# Side-chain substitutions in a minibinder against Imm1

Target, the immunity protein Imm1 of a predicted polymorphic toxin system from Actinokineospora: MTIVRAFFDEDEPVMLRTPADVAALLARAQADSREFNLPLFMQWYIEGSDAVEFGVGVNDDRGTLNFTGGNWPGLWFSQGDPDASEELLSYDYMSHERPVPASCEISFTRVVQAAQEFLSTGERPTSIAWKELHSE

Starting binder, 80 residues: MNPEIRKIVDEILAQAKAEVEKQLQFTDDAEYVFELVKEKSAVKLRQALIANGHSSPRDIQDAKFALSDGVKAYVEELTQ

Predicted structure:
């Protein structure tokens, strides 16, 4: 049984135990993103494990994901439209900027599906395409 | 912040500042340099923290904020 600790906008994490918990948190983030016209970001961790770090962003009807750890060292971003602009979008995580390339945004529906997969497996979601931030 | 954690942040930030300088030789796009260096350094920071027994998500988050602030300030210092 996997439990996710989701750090969003408070010192204490939101505990996610079911697919419905994931959907509810992401719907709340979506509503806030629309109300404040601000892309919002979260950091998710598996309860009792330091193996992976899963980033979840919500921006109205879109969002973004990143991942590191486990079998996926380095940093991996969700792959959206490869023809999208190289513009960086400013997601907010606890009043800190998280720049996200527009090409890394995917639909909100796919963010929810991937996040629910992460809860189920504790591993990098397979329901979306990923690209690695290359170190030089 | 825990002194051991601050020491690790300072070490990673020093490396990040050198990387900022290197990247600015190839581009004047400050936002791009900030994004690239901050994200790459955050991965190293997390790895270093865990290797030194600091695996609390709160400790990692606080350290990453300090790193991000330091990288952003340095990029701004060099690019105005």
């Amino acid at each position: 049984m996997t439990i996710v600790r989701a750090f969003f906008d408070e010192d204490e994490p939101v505990m996610l135990r079911t697919p419905a918990d994931v959907a509810a948190l992401l719907a709340r983030a979506q509503a806030d993103s629309r109300e404040f016209n601000l892309p919002l970001f979260m950091q998710w961790y598996i309860e009792g494990s330091d193996a992976v770090e899963f980033g979840v962003g919500v921006n109205d009807d879109r969002g973004t994901l990143n991942f590191t750890g486990g079998n996926w060292p380095g940093l991996w971003f969700s792959q959206g439209d490869p023809d999208a602009s190289e513009e960086l979008l400013s997601y907010d995580y606890m009043s800190h900027e998280r720049p996200v390339p527009a090409s890394c945004e995917i639909s909100f529906t796919r963010v929810v599906q991937a996040a629910q997969e992460f809860l189920s497996t504790g591993e990098r979601p397979t329901s979306i395409a990923w690209k690695e931030l290359h170190s030089e | 912040m825990n002194p051991e954690i601050r020491k690790i942040v300072d070490e990673i930030l020093a490396q990040a500042k050198a990387e900022v300088e290197k990247q600015l030789q190839f581009t004047d796009d400050a936002e791009y340099v900030f994004e690239l260096v901050k994200e790459k350094s955050a991965v190293k920071l997390r790895q270093a923290l865990i290797a030194n027994g600091h695996s609390s998500p709160r400790d990692i988050q606080d350290a990453k904020f300090a790193l991000s602030d330091g990288v952003k300030a340095y990029v701004e210092e060099l690019t105005q």

The site lay across several target strands and their adjoining loops. Binder helix 2 ran from the target's nonpolar L88, P99, L133 and L75 to its acidic D50 and E53, passing R98 on the way. Helix 3 faced the target's F7, Y45, Y93, M94 and H96.

All structures and outcomes here were computed, and none was confirmed by experiment. Each mutant was compared with the template, the best design up to that point.

## The two contact helices

The first mutant combined K40D and F65V, and the model output was impaired binding. In the template, binder K40 had rested against target L133, and binder F65 against target Y93, M94 and H96. The mutant could not be placed on the target with confidence, so its contacts were unknown, and neither substitution could be blamed alone.

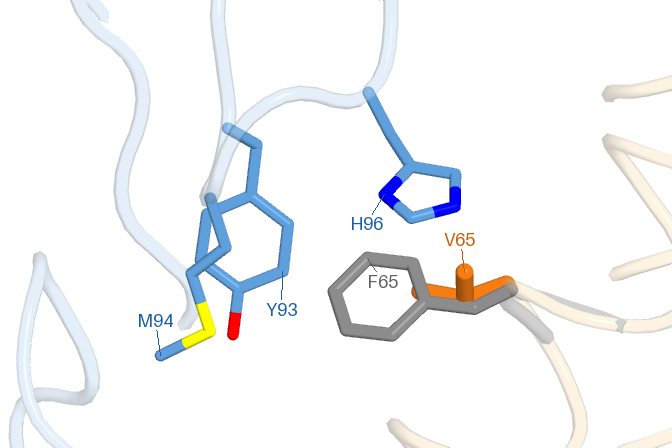
F65V laid onto the template's pose near target Y93, M94 and H96, with the old side chain gray, the new one orange and target residues blue. Each close-up shows one of several predicted models, with close polar atoms joined by dashes; the text follows the consensus of the predictions, so the two can differ.

Bearing the E35F substitution, the binder was predicted to bind far more strongly. The helix 2 glutamate had touched only target L88 and P99. Phenylalanine kept both and reached target F77, P101 and L133, while binder V43 gained contact with target L75. An aromatic ring probably suited this nonpolar patch much better than a carboxylate, which is costly to remove from water. This mutant became the template.

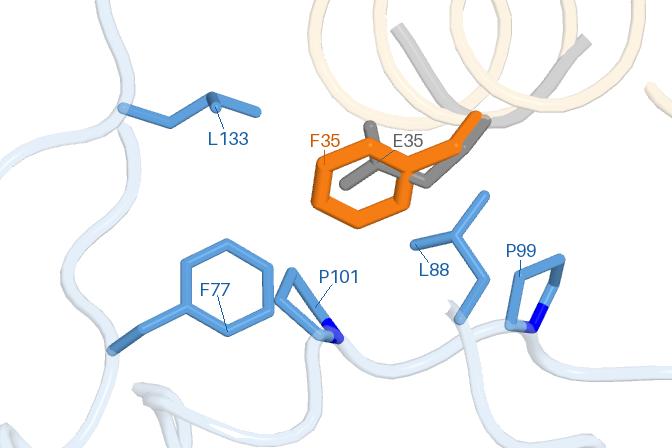
E35F among target F77, L88, P99, P101 and L133.

Consider E31D with R46K, which together worsened predicted binding. On helix 2, the shorter D31 escaped the like charge of target E97 but nearly lost touch with target L88. K46 retained arginine's hydrogen bond to the target D50 backbone and its packing against target E53, while binder V43 lost target L75. Reduced packing may have mattered, but the two effects could not be separated, and the template was kept.

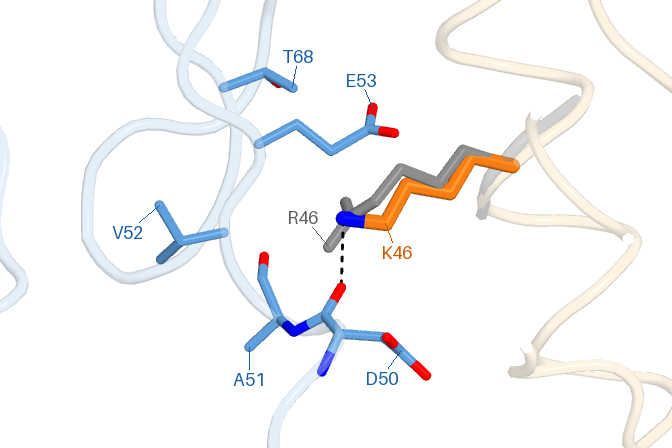
R46K beside target D50, A51, V52, E53 and T68.

For F26K with Q61I, the model indicated improved binding. On helix 1, F26 had made no consistent contact, and K26 only grazed target E136. On helix 3, Q61 had packed against and hydrogen-bonded to target Y93, whereas I61 lay against target F7 and Y45. A branched hydrocarbon meeting two aromatic rings was a plausible source of the gain, although neither substitution was tested alone. Both entered the template.

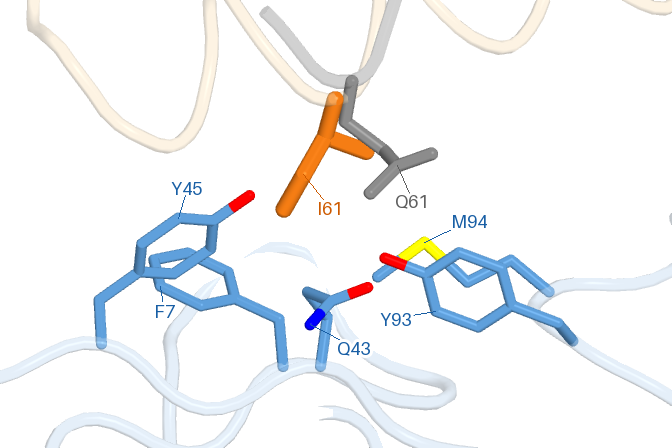
Q61I with target F7, Q43, Y45, Y93 and M94.

## Along helix 2

With R46I, the binder was expected to bind less strongly. Arginine had donated hydrogen bonds to the backbone of target D50 and A51; isoleucine, with no side-chain donor, merely brushed target E53 and T68. Binder E31 and F35 also lost some packing. The missing bonds probably contributed, and new contacts by binder K40 and D69 did not compensate.

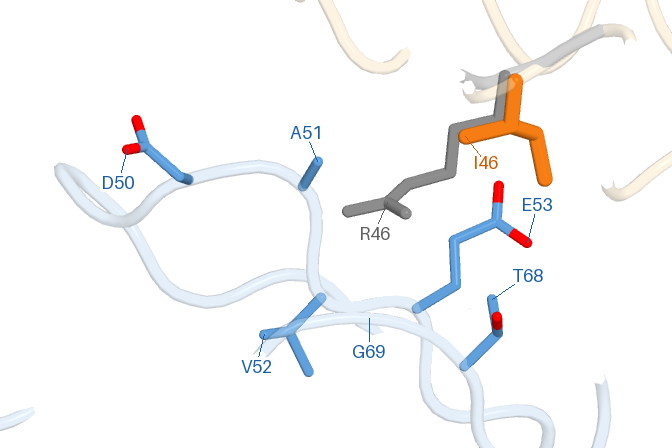
R46I near target D50, A51, E53 and T68.

Next came F35I, which greatly worsened modelled binding. Isoleucine reached target L88 and P99 but gave up F77, P101 and L133, leaving the same footprint as the original glutamate. Nonpolar character alone therefore seemed insufficient: the patch appeared to need the reach and broad face of the ring. F35 stayed.

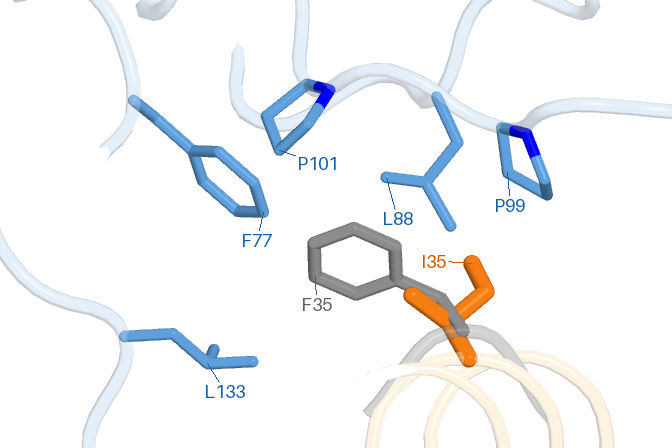
F35I among target F77, L88, P99, P101 and L133.

## Around target H96 and R98

The model output for F65T was essentially unaltered binding. Threonine on helix 3 kept contact with target H96 but lost Y93 and M94, and binder D69 gained a hydrogen bond to target H96. Either the ring contributed little or the new bond offset its loss. The template retained F65.

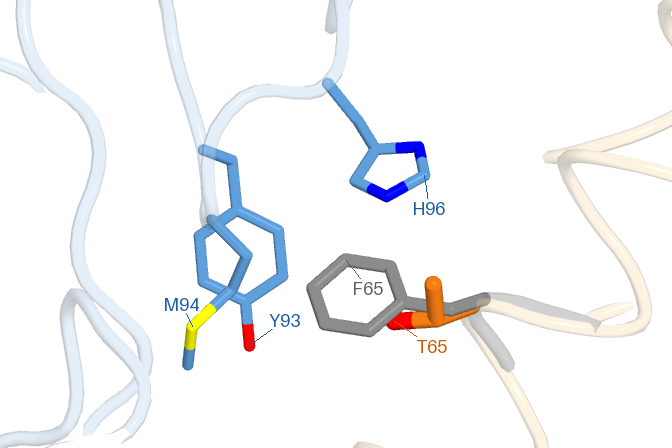
F65T facing target Y93, M94 and H96.

Carrying K38R, the binder had about the same predicted affinity. The helix 2 lysine had placed a positive charge near target R98. Arginine added packing against that residue but preserved the like-charge pairing, which may have cancelled any benefit. The substitution was not carried forward.

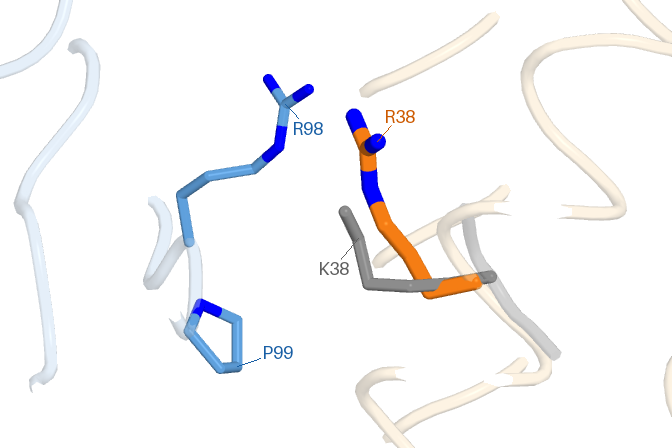
K38R beside target R98 and P99.

Consider E39I, also on helix 2, which sharply reduced computed binding. Glutamate had packed against target L75 and F77 while forming a salt bridge with target R98. Isoleucine kept the packing and added target L133, but the bridge vanished, and binder E31 and F35 lost target L88 and L133, respectively. Despite its nonpolar neighbours, this position apparently needed to supply a partner for the arginine.

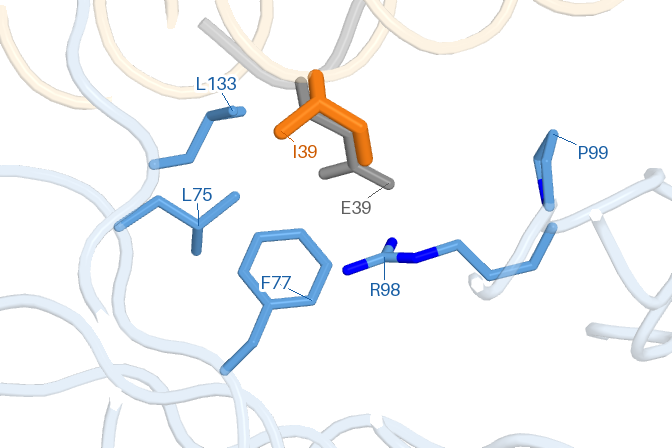
E39I with target L75, F77, R98, P99 and L133.

## Target E53, R98 and the D11 loop

For I60K, the model reported impaired binding. The helix 3 isoleucine had only skimmed target Y45 and E53. Lysine packed against Y45 and formed a salt bridge with E53, as binder R46 now also did, while binder V43 lost target L75. These mostly added contacts did not explain the decline, though the cost of partly burying a charge was one possibility.

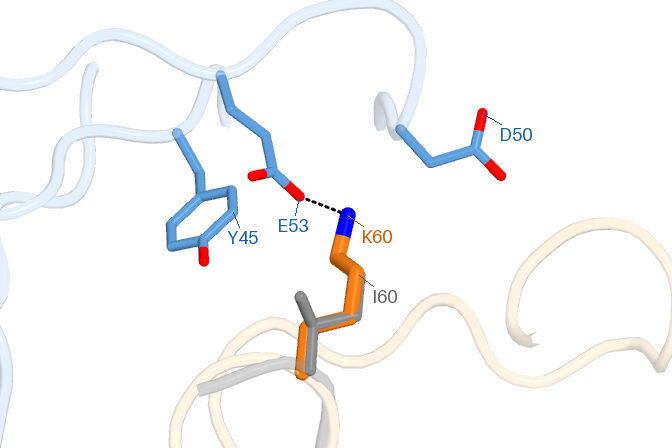
I60K near target Y45, D50 and E53.

Bearing E39Q, the binder was predicted to bind less strongly. Glutamine, nearly the same shape as glutamate, preserved the packing against target L75 and F77 but replaced the salt bridge to target R98 with a hydrogen bond. The series suggested that charge mattered: glutamate ranked highest, a neutral hydrogen-bonding group incurred a penalty, and isoleucine incurred a large one.

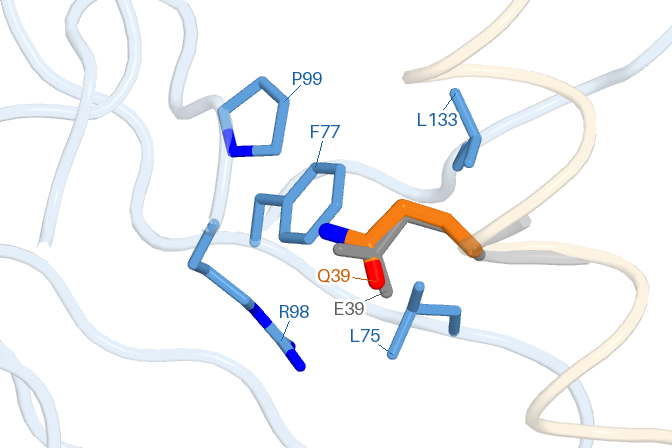
E39Q with target L75, F77, R98, P99 and L133.

Take R58H, which left modelled binding about where it was. Both helix 3 residues hydrogen-bonded to the backbone of target D11, and histidine also touched target F7. Further contacts by binder I61, K64 and D69 brought no clear advantage, so R58 remained.

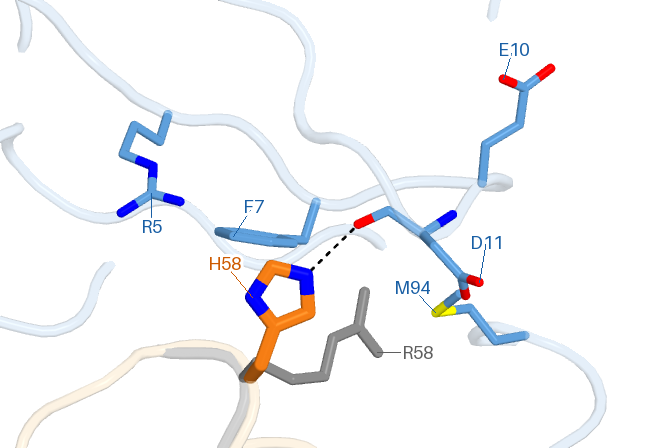
R58H near target F7, E10, D11 and M94.

The model output for R46K, now on its own, was impaired binding. Lysine kept the hydrogen bonds to the target D50 and A51 backbone and the packing against target E53. Elsewhere, binder V43 lost target G74, while binder K40 and D69 gained contacts, so the contacts offered no clear explanation. Since isoleucine had also fallen short, arginine's flat guanidinium group, with its several donors, may have fitted this backbone particularly well.

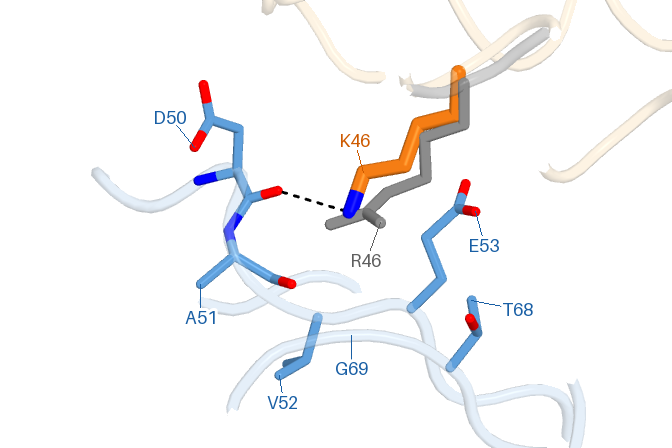
R46K beside target D50, A51, V52 and E53.

With K26N and I60R together, the binder was expected to bind far less strongly. N26 lost the glancing contact with target E136. R60, like lysine before it, packed against target Y45 and joined binder R46 in bridging to target E53, while binder V43 lost target G74 and L75. The result was consistent with a positive residue at 60 disturbing the seating of helix 2, although a contribution from K26N could not be excluded.

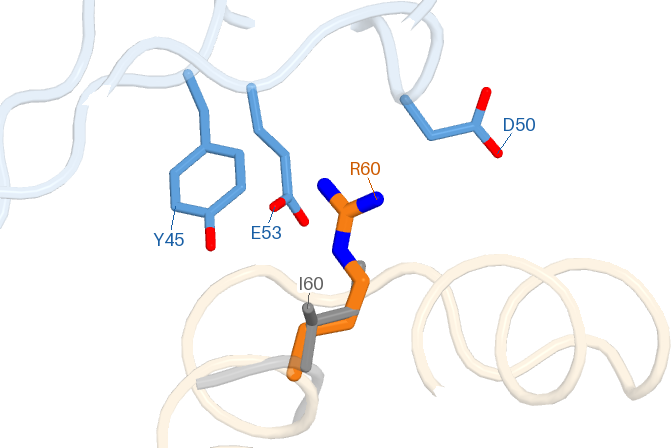
I60R near target Y45, D50 and E53.

## The target strand at E97 and R98

Consider K72M, which made little difference to predicted binding. The helix 3 lysine had formed a salt bridge with target E97, whereas methionine found no lasting partner; binder K40 gained contact with target S135. This bridge seemed more dispensable than the one made by binder E39, but with no improvement the template kept K72.

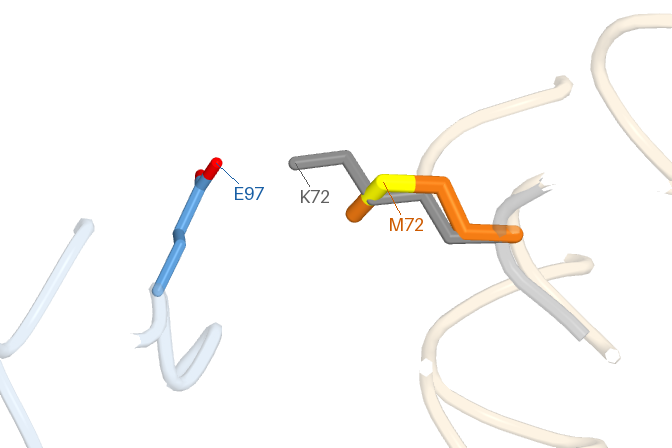
K72M opposite target E97.

For K38F, the model indicated improved binding. Phenylalanine packed against target R98, where lysine had presented a like charge. Binder E31 gained target P99 and binder K64 hydrogen-bonded to target Q43, although binder V43 lost target G74. Arginine at 38 had also packed here without benefit, so the gain probably came from packing without repulsion, perhaps helped by a cation–π interaction. This mutant became the template.

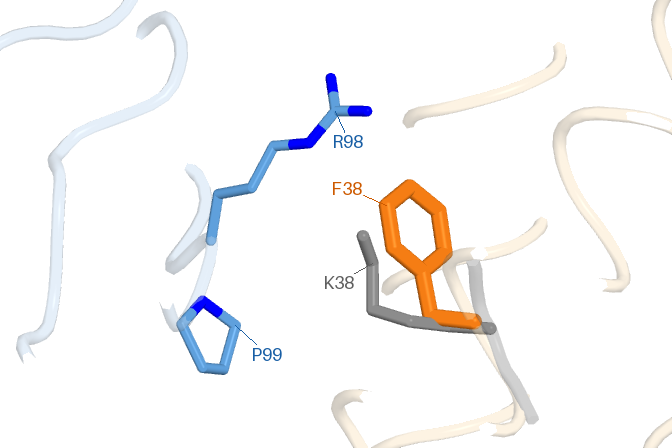
K38F beside target R98 and P99.

## The interface as a whole

The best design overall carried F26K, E35F, K38F and Q61I. Its interface was modelled with confidence, and its predicted binding was far better than that of the starting binder.

Final sequence: MNPEIRKIVDEILAQAKAEVEKQLQKTDDAEYVFFLVFEKSAVKLRQALIANGHSSPRDIIDAKFALSDGVKAYVEELTQ

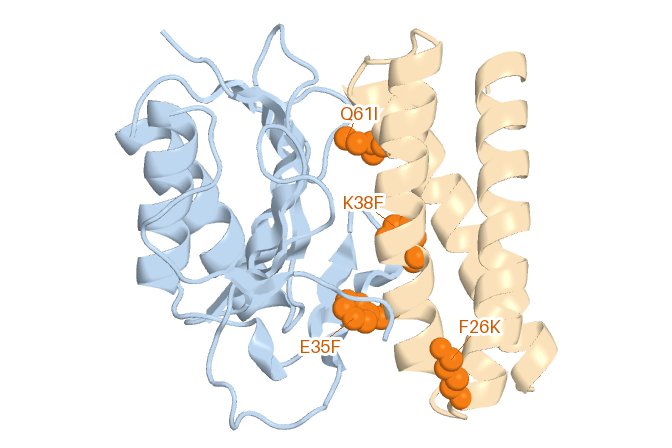
The final complex, with the target pale blue, the binder pale orange and the side chains that differ from the start shown as orange spheres.

On binder helix 2, the predictions favored a large aromatic residue at 35 to cover target F77, L88, P99, P101 and L133. Around target R98, they favored an uncharged ring at binder position 38 and a carboxylate at 39. Arginine was preferred at binder position 46, facing the backbone of target D50 and A51. On helix 3, isoleucine at 61 appeared to suit target F7 and Y45, though it was introduced only together with F26K. Binder positions 58, 65 and 72 each tolerated the one substitution tested there alone.

The predictions argued against a smaller side chain at binder position 35, removal of the charge at 39, replacement of R46 even by lysine, and a positive residue at 60, despite the salt bridge it could form.